# Side-chain replacements in a minibinder against a YbaB/EbfC family protein

The target is a YbaB/EbfC family DNA-binding protein from Micromonospora.

Target sequence: MTFPALDRIEALARNLDGWQRQLADRMAELEQTSAEGVSDSGLVRVTAAADGKIVSTELNARAMRLDSYSLAEEFTAAANRAQEAAAALVRELVGEVIGDPGAGPRRPADHEGR

Starting binder sequence: SSPKELRLVLQFFIAARASGEPFSPEEQRELFKEYMRRNAPGFSDAQRKRALEMFDEILAALQ

Modelled complex:
Amino acid sequence: MTFPALDRIEALARNLDGWQRQLADRMAELEQTSAEGVSDSGLVRVTAAADGKIVSTELNARAMRLDSYSLAEEFTAAANRAQEAAAALVRELVGEVIGDPGAGPRRPADHEGR
Amino acid sequence: SSPKELRLVLQFFIAARASGEPFSPEEQRELFKEYMRRNAPGFSDAQRKRALEMFDEILAALQ
């Protein structure tokens, strides 16, 4: 058999009962997730989806006092930060899914305060 | 947005790690290409390209 390891991988994939459901739930969670980036002045806020698409931008009314060059720099910074934050969420999800296949029960909420 | 492609990649990595075999990066890539052909035969050429790109990115992140 040219691919005996692949046959085993496929059998495992079909028989990962709880993981199939957890994977579907985590994928749905990711599709609903966005991240924000804020410019240094706080006047520009950008929201990015998990795939990096810019979903929305918000301008504080005071942003209209900036010249066009400064406003463009504020948008660029906020957009880059939003996209970096969204990428970090994706990396966190991937690490949780791949790095913890046999995770136990949910932890108690005994450290909610930090 | 490529949720079907990402799901396929993650399913492969989860199952490959559950197998317990220490596949080299090159072996994982060749196994994933065949896994995709068998388990996602409806993918377009564009979807296959995106899935391989995601595979490569995730594999690099796991190193």
């Amino acid at each position: 058999m040219t691919f005996p390891a692949l046959d085993r991988i496929e059998a495992l994939a079909r028989n990962l009962d709880g993981w199939q459901r957890q994977l579907a739930d985590r994928m749905a969670e990711l599709e609903q997730t966005s991240a924000e980036g804020v410019s240094d002045s706080g006047l520009v806020r950008v929201t990015a989806a998990a795939d990096g698409k810019i979903v929305s931008t918000e301008l504080n009314a005071r942003a209209m006092r900036l010249d066009s060059y400064s406003l463009a720099e504020e948008f660029t910074a906020a957009a880059n930060r939003a996209q970096e934050a969204a990428a970090a969420l994706v990396r966190e999800l991937v690490g949780e899914v791949i790095g913890d296949p046999g995770a136990g029960p949910r932890r108690p909420a005994d450290h909610e305060g930090r | 947005s490529s949720p079907k492609e990402l799901r396929l990649v993650l399913q492969f990595f989860i199952a490959a790690r559950a197998s317990g075999e220490p596949f080299s990066p090159e072996e994982q890539r060749e196994l994933f290409k065949e896994y995709m052909r068998r388990n996602a035969p409806g993918f377009s050429d564009a979807q296959r390209k995106r899935a391989l790109e995601m595979f490569d990115e995730i594999l690099a992140a796991l190193q």

All structures and binding outcomes here are computed predictions, and none has been measured in an experiment.

## 1. Y35R

The first variant, Y35R, exchanges a tyrosine in helix 2 of the binder for arginine, and it is disfavored by the calculation relative to the starting design. An aromatic ring gives way to a flexible, positively charged chain. Neither design can be placed on the target with confidence, so no particular contact can be blamed. The starting design remains the current lead.

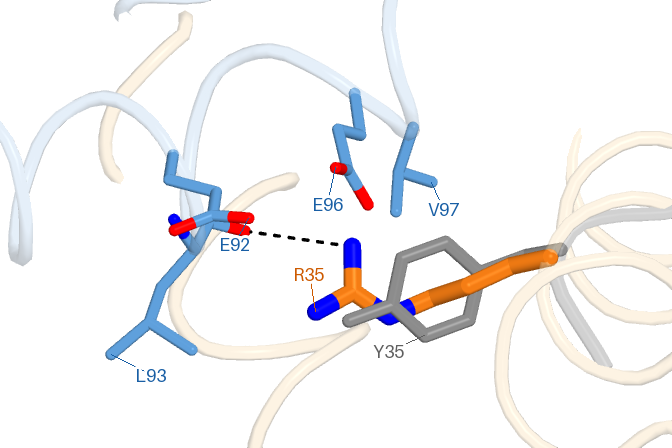
Y35R, with the old binder laid onto the new pose, the old side chain in gray, the new one in orange, and target residues E92, L93, E96 and V97 in blue. In every panel, a dashed line is a polar contact in that particular model; the text follows the consensus of the predictions, so the two can differ.

## 2. A15R

A15R, in binder helix 1, is predicted to diminish binding. Arginine needs much more room than alanine, and its charge needs water or a polar partner. Whether either demand matters here is unclear, because the binder's position is uncertain both before and after the replacement. Alanine stays.

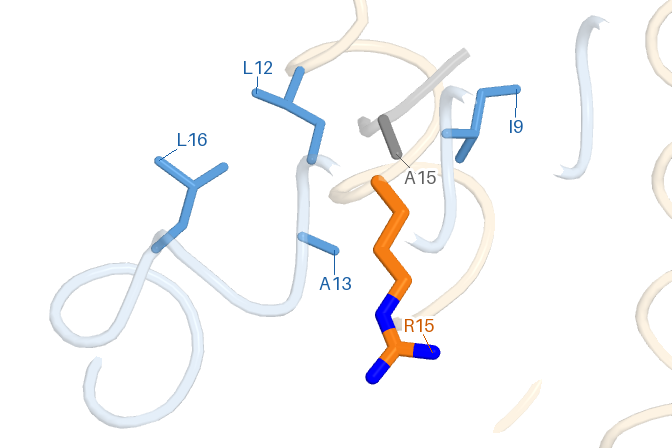
A15R on the binder, shown with target residues I9, L12, A13 and L16.

## 3. E21Q

In the loop after binder helix 1, E21Q is predicted to destabilize the complex. Glutamine has nearly the shape of glutamate but lacks its negative charge, which suggests that the charge is useful. Without a reliable model of either complex, that inference rests on chemistry alone. The replacement is dropped.

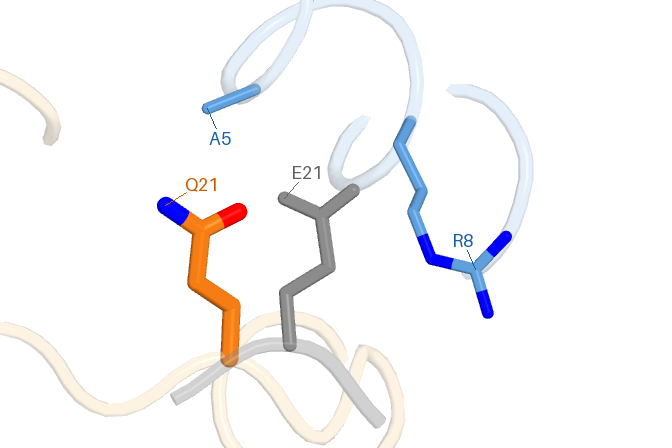
The binder replacement E21Q with target residues A5 and R8.

## 4. F12I

The calculation disfavors F12I, which puts isoleucine in place of a phenylalanine in binder helix 1. The position stays hydrophobic but trades a broad, flat ring for a smaller, branched group. The docking is still unresolved, so contacts offer no explanation. The starting design is kept.

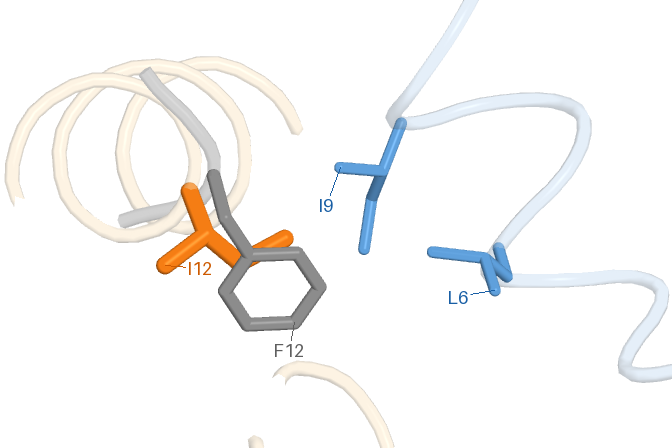
F12I on the binder, with L6 and I9 of the target.

## 5. F12V

F12V puts valine at the same binder position and is predicted to diminish binding, again with no dependable placement on the target. Valine and isoleucine are both smaller than phenylalanine, and both branch at the beta carbon, which can be awkward in a helix. Lost bulk or a less stable helix would therefore fit both results. F12 is retained.

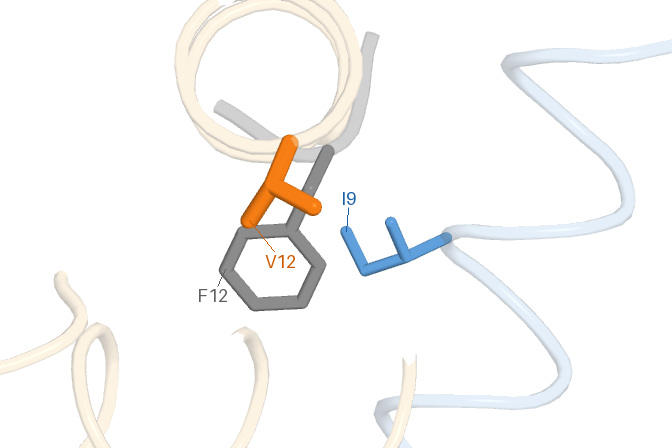
F12V on the binder, shown with target I9.

## 6. P3F

P3F replaces the proline near the start of binder helix 1 with phenylalanine, and it is predicted to stabilize the complex. Where the starting design has no trustworthy placement, this variant takes up a defined one. Binder F3 lies against target M27, L30, E31, A50 and D51.

The target's methionine, leucine and alanine offer nonpolar surface that suits a ring, while its acidic residues make the patch partly polar. Removing proline also restores a backbone NH and allows other local conformations. The gain could come from the new side chain, the altered backbone or both. This variant becomes the current lead.

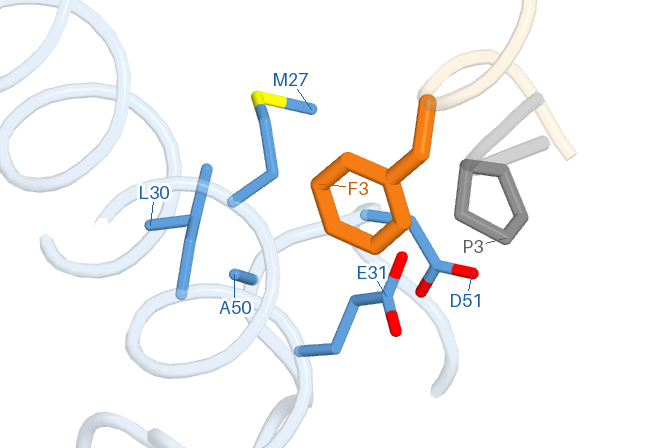
P3F on the binder, with target residues M27, L30, E31, A50 and D51.

## 7. A16F

A16F, in binder helix 1, leaves predicted binding about level with the current lead. The alanine rests against target I9, whereas the much larger phenylalanine only grazes it. Elsewhere, binder L10, F23 and L31 lose their respective contacts with target V94, I9 and L6. The extra hydrophobic bulk apparently finds no pocket to fill, though the lost contacts carry no evident cost. The replacement is not carried forward.

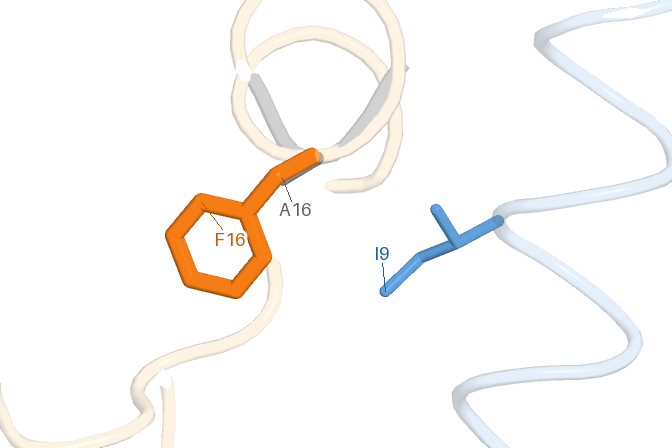
The binder replacement A16F with target I9.

## 8. R17K

The calculation is essentially indifferent to R17K, late in binder helix 1. Arginine donates a hydrogen bond to the backbone of target I98, and lysine does the same while keeping the positive charge, which plausibly explains the tie.

Other contacts shift in both directions. Binder S2 gains a backbone hydrogen bond to target D51, and binder I14 and L31 meet target L23 and F3, respectively. Meanwhile binder L10 leaves target V94, and binder A16 leaves target I9. The current lead keeps R17.

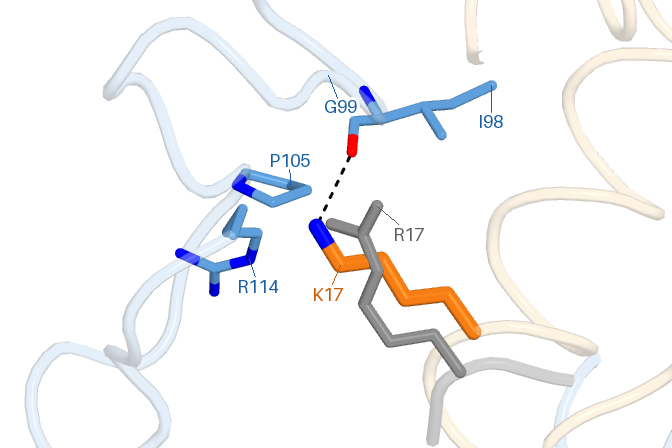
R17K on the binder, with target residues I98, G99, P105 and R114.

## 9. F23I

F23I, in the loop between binder helices 1 and 2, is predicted neither to boost nor to diminish binding appreciably. The phenylalanine covers target A5 and I9, which isoleucine only just reaches. Binder E21 gains contact with target A5, while binder A15, L31 and Y35 lose touch with target L12, L6 and I9, respectively. The contacts do not explain why this thinner packing is tolerated. F23 stays.

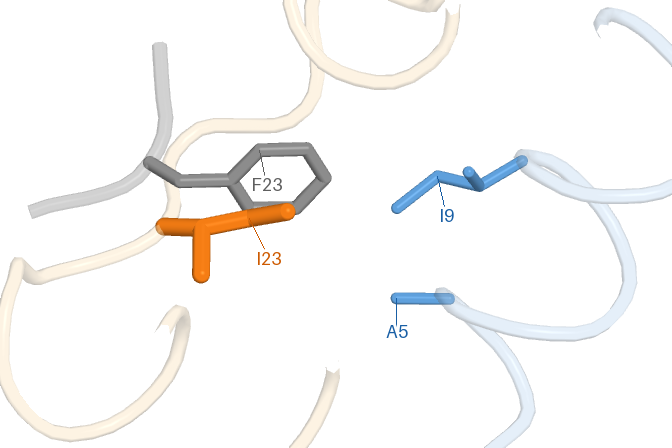
F23I on the binder, shown with A5 and I9 of the target.

## 10. A18L

Toward the end of binder helix 1, A18L makes little difference to the predicted stability of the complex. Alanine only brushes target L12 and L16, whereas leucine settles against target L12 and W19. Binder S2 also gains packing and a backbone hydrogen bond with target D51, and binder I14 reaches target L23, although binder L10 loses target V94.

Leucine is a reasonable chemical match for these nonpolar neighbors, so the variant shows that added contact need not improve a prediction. It is not adopted.

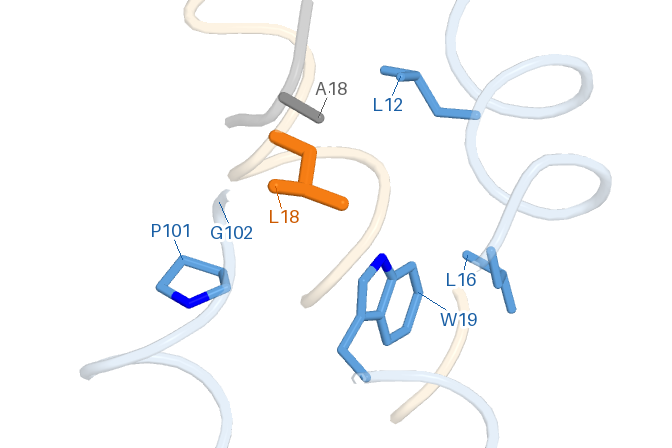
A18L on the binder, with target residues L12, L16, W19, P101 and G102.

## 11. F3N

F3N puts a small polar residue at binder position 3, and the calculation rates it about the same as the current lead. Asparagine keeps contact with target M27 and E31 and adds a hydrogen bond to E31, but gives up L30, A50 and D51. Further along the helix, binder L10 gains target V97, and binder I14 trades target W19 for L16.

An aromatic ring is evidently not required here. The hydrogen bond may make up for lost packing, or much of the benefit of P3F may come from removing proline. The current lead retains phenylalanine.

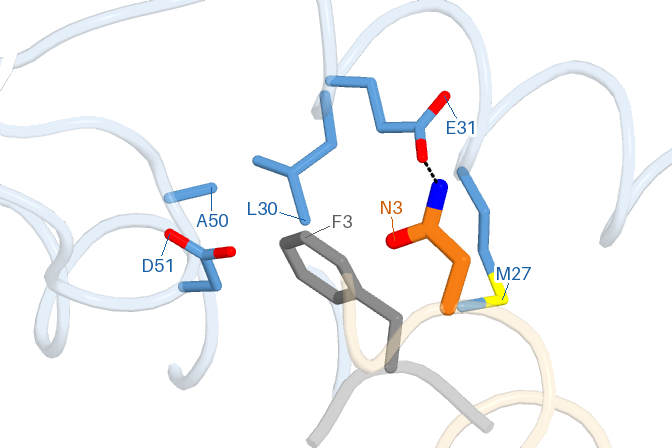
The binder replacement F3N with target residues M27, L30, E31, A50 and D51.

## 12. S2F

S2F, at the beginning of binder helix 1, is predicted to boost binding by a large margin. Serine makes only glancing contact with target D51. Phenylalanine lies firmly against that residue and extends to target V90, while binder A16 loses its contact with target I9.

A likely reason for the gain is that the ring shields the nonpolar valine from water and bridges a loop and a helix of the target. This could anchor the end of the binder helix in a way that serine cannot. The variant, now S2F/P3F, becomes the current lead.

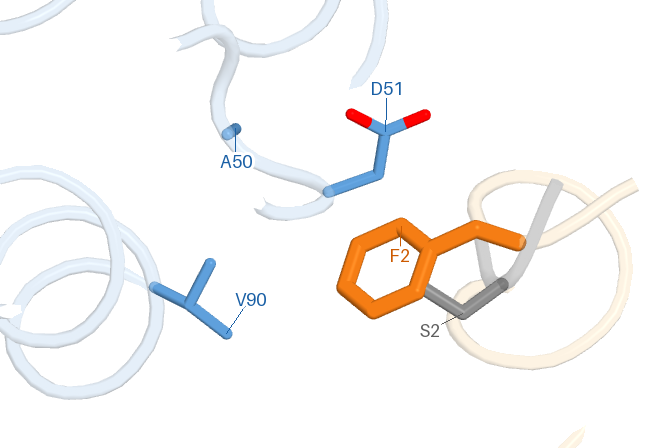
S2F on the binder, with target residues A50, D51 and V90.

## 13. F13Y

F13Y adds a hydroxyl to a ring in binder helix 1 and is predicted to destabilize the complex. Either ring sits against target I98, but the packing around it loosens. Binder L10 loses target V94 and I98, and binder R17 loses its packing against I98.

The hydroxyl may be hard to accommodate near this hydrophobic patch, nudging neighboring side chains away. Even a conservative replacement can keep its own contact while disturbing others. F13 is kept.

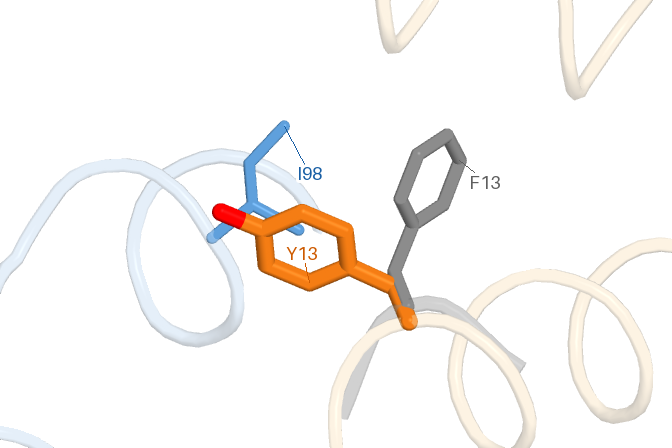
F13Y on the binder, shown with target I98.

## 14. F2V

Valine at binder position 2, F2V, is disfavored by the calculation. Phenylalanine spans target D51 and V90, whereas valine only skims D51 and no longer reaches V90. Since polar serine and nonpolar valine both fare worse than phenylalanine, hydrophobic character alone seems insufficient. The position probably needs the reach and surface of a large side chain, and the current lead keeps F2.

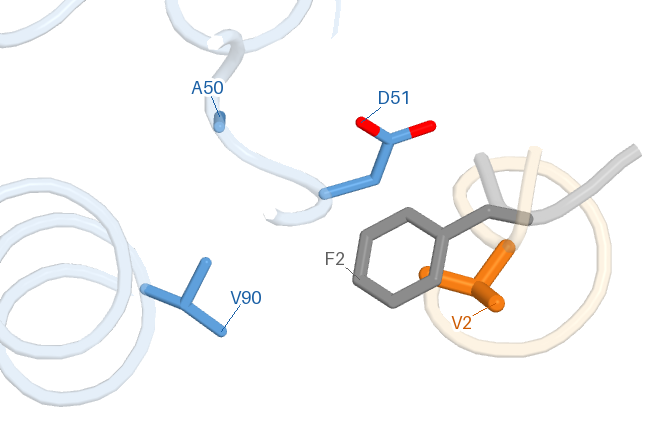
The binder replacement F2V with target residues A50, D51 and V90.

## 15. E30A

E30A, in binder helix 2, leaves predicted binding essentially unchanged. Neither glutamate nor alanine has a persistent contact with the target, and both sit comfortably in helices. A neutral result is consistent with removing a charge that has no partner across the interface. The replacement is set aside.

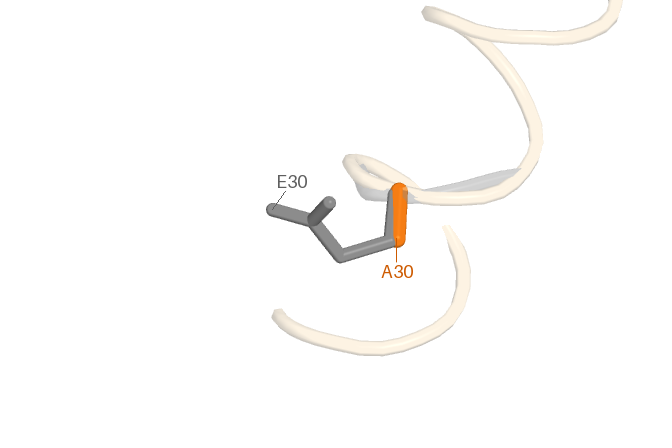
E30A on the binder, with no target residue near enough to be drawn.

## 16. A15L

The calculation favors A15L, in binder helix 1. Alanine contacts target I9, L12 and A13. Leucine keeps I9 and A13 and reaches W19 in place of L12. The gain comes despite binder L10 losing target I98, and binder F12 and Y35 both losing target I9.

Leucine is well suited to a helix, and it probably fills the nonpolar space between target I9 and W19 better than a methyl group can. Arginine at this position is disfavored, which suggests that added bulk should be hydrophobic, although that comparison belongs to the poorly placed starting design. A15L joins the current lead.

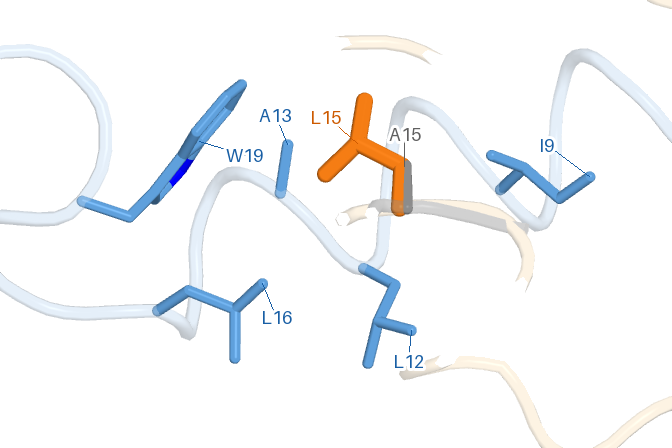
A15L on the binder, with target residues I9, L12, A13, L16 and W19.

## 17. R50H

In binder helix 3, R50H is neither favored nor disfavored to any clear degree. A long cationic side chain becomes a shorter, mostly neutral ring, but neither engages the target consistently. The position seems to contribute little to the interface, and the current lead keeps R50.

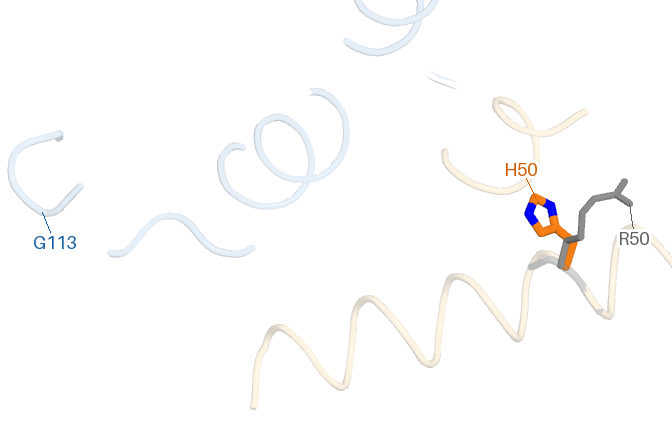
R50H on the binder, shown with target G113.

## 18. R17K

R17K, this time in helix 1 of the binder carrying S2F/P3F/A15L, has no appreciable effect on predicted binding. Here lysine does not reproduce arginine's hydrogen bond to the backbone of target I98, and it only lightly meets target I98, G99 and D100. Binder L10 regains contact with target I98. Either the hydrogen bond is worth little or the recovered packing offsets its loss. Arginine is retained.

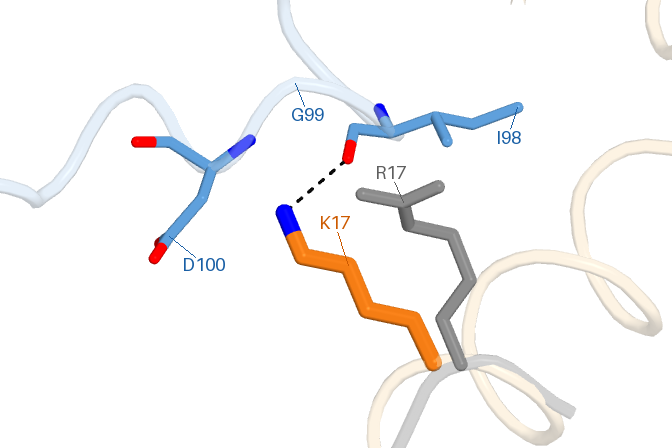
The binder replacement R17K with target residues I98, G99 and D100.

## What the predictions favor against this target

The best design overall is variant 16, which carries S2F/P3F/A15L. It has a confidently modelled interface and is predicted to bind far better than the starting design.

Final binder sequence: SFFKELRLVLQFFILARASGEPFSPEEQRELFKEYMRRNAPGFSDAQRKRALEMFDEILAALQ

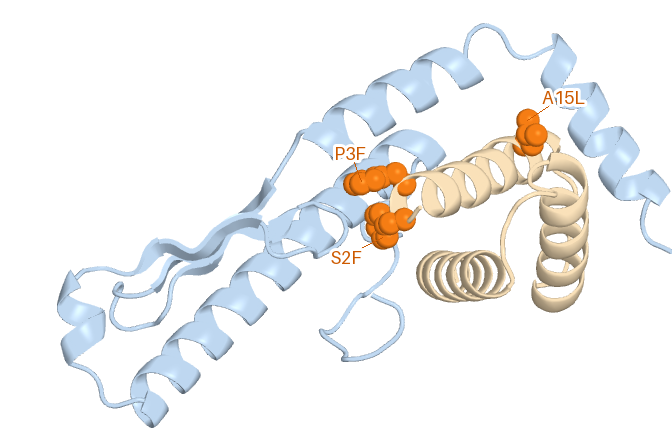
The whole final complex, with the target in pale blue, the binder in pale orange and the side chains of S2F/P3F/A15L as orange spheres.

The predictions favor a largely hydrophobic face along binder helix 1. Position 2 does best with a large side chain, phenylalanine, that reaches target D51 and V90. Position 3 accepts either phenylalanine or asparagine against target M27 and E31. Position 15 prefers leucine, a medium-sized nonpolar residue that meets target I9, A13 and W19. Between these positions, binder L6 and R7 lie against target M27, while binder L10, Q11, F13 and I14 together cover target W19, L23, V94, V97 and I98.

The rest of the modelled interface is less thoroughly tested. Binder F23, L31, E34 and Y35 cover the target's nonpolar F3, A5, L6 and I9. Polar partners border that patch: binder E21 forms a salt bridge with target R8, binder R38 pairs with target D7 and E10, and binder N39 hydrogen bonds to target E10. From helix 3, binder E57, I58, A61 and L62 meet target V94, I98 and the loop from D100 to R106.

On the binder, the predictions argue against serine or valine at position 2, proline at 3 and tyrosine at 13. With less structural support, they also argue against isoleucine or valine at 12, arginine at 15 or 35, and glutamine at 21. Extra bulk at 16 or 18 brings no predicted benefit, nor do the replacements tried at 17, 23, 30 and 50. The calculation favors larger nonpolar side chains at particular sites, such as 2 and 15, where they extend to hydrophobic target surface that a small residue leaves out of reach.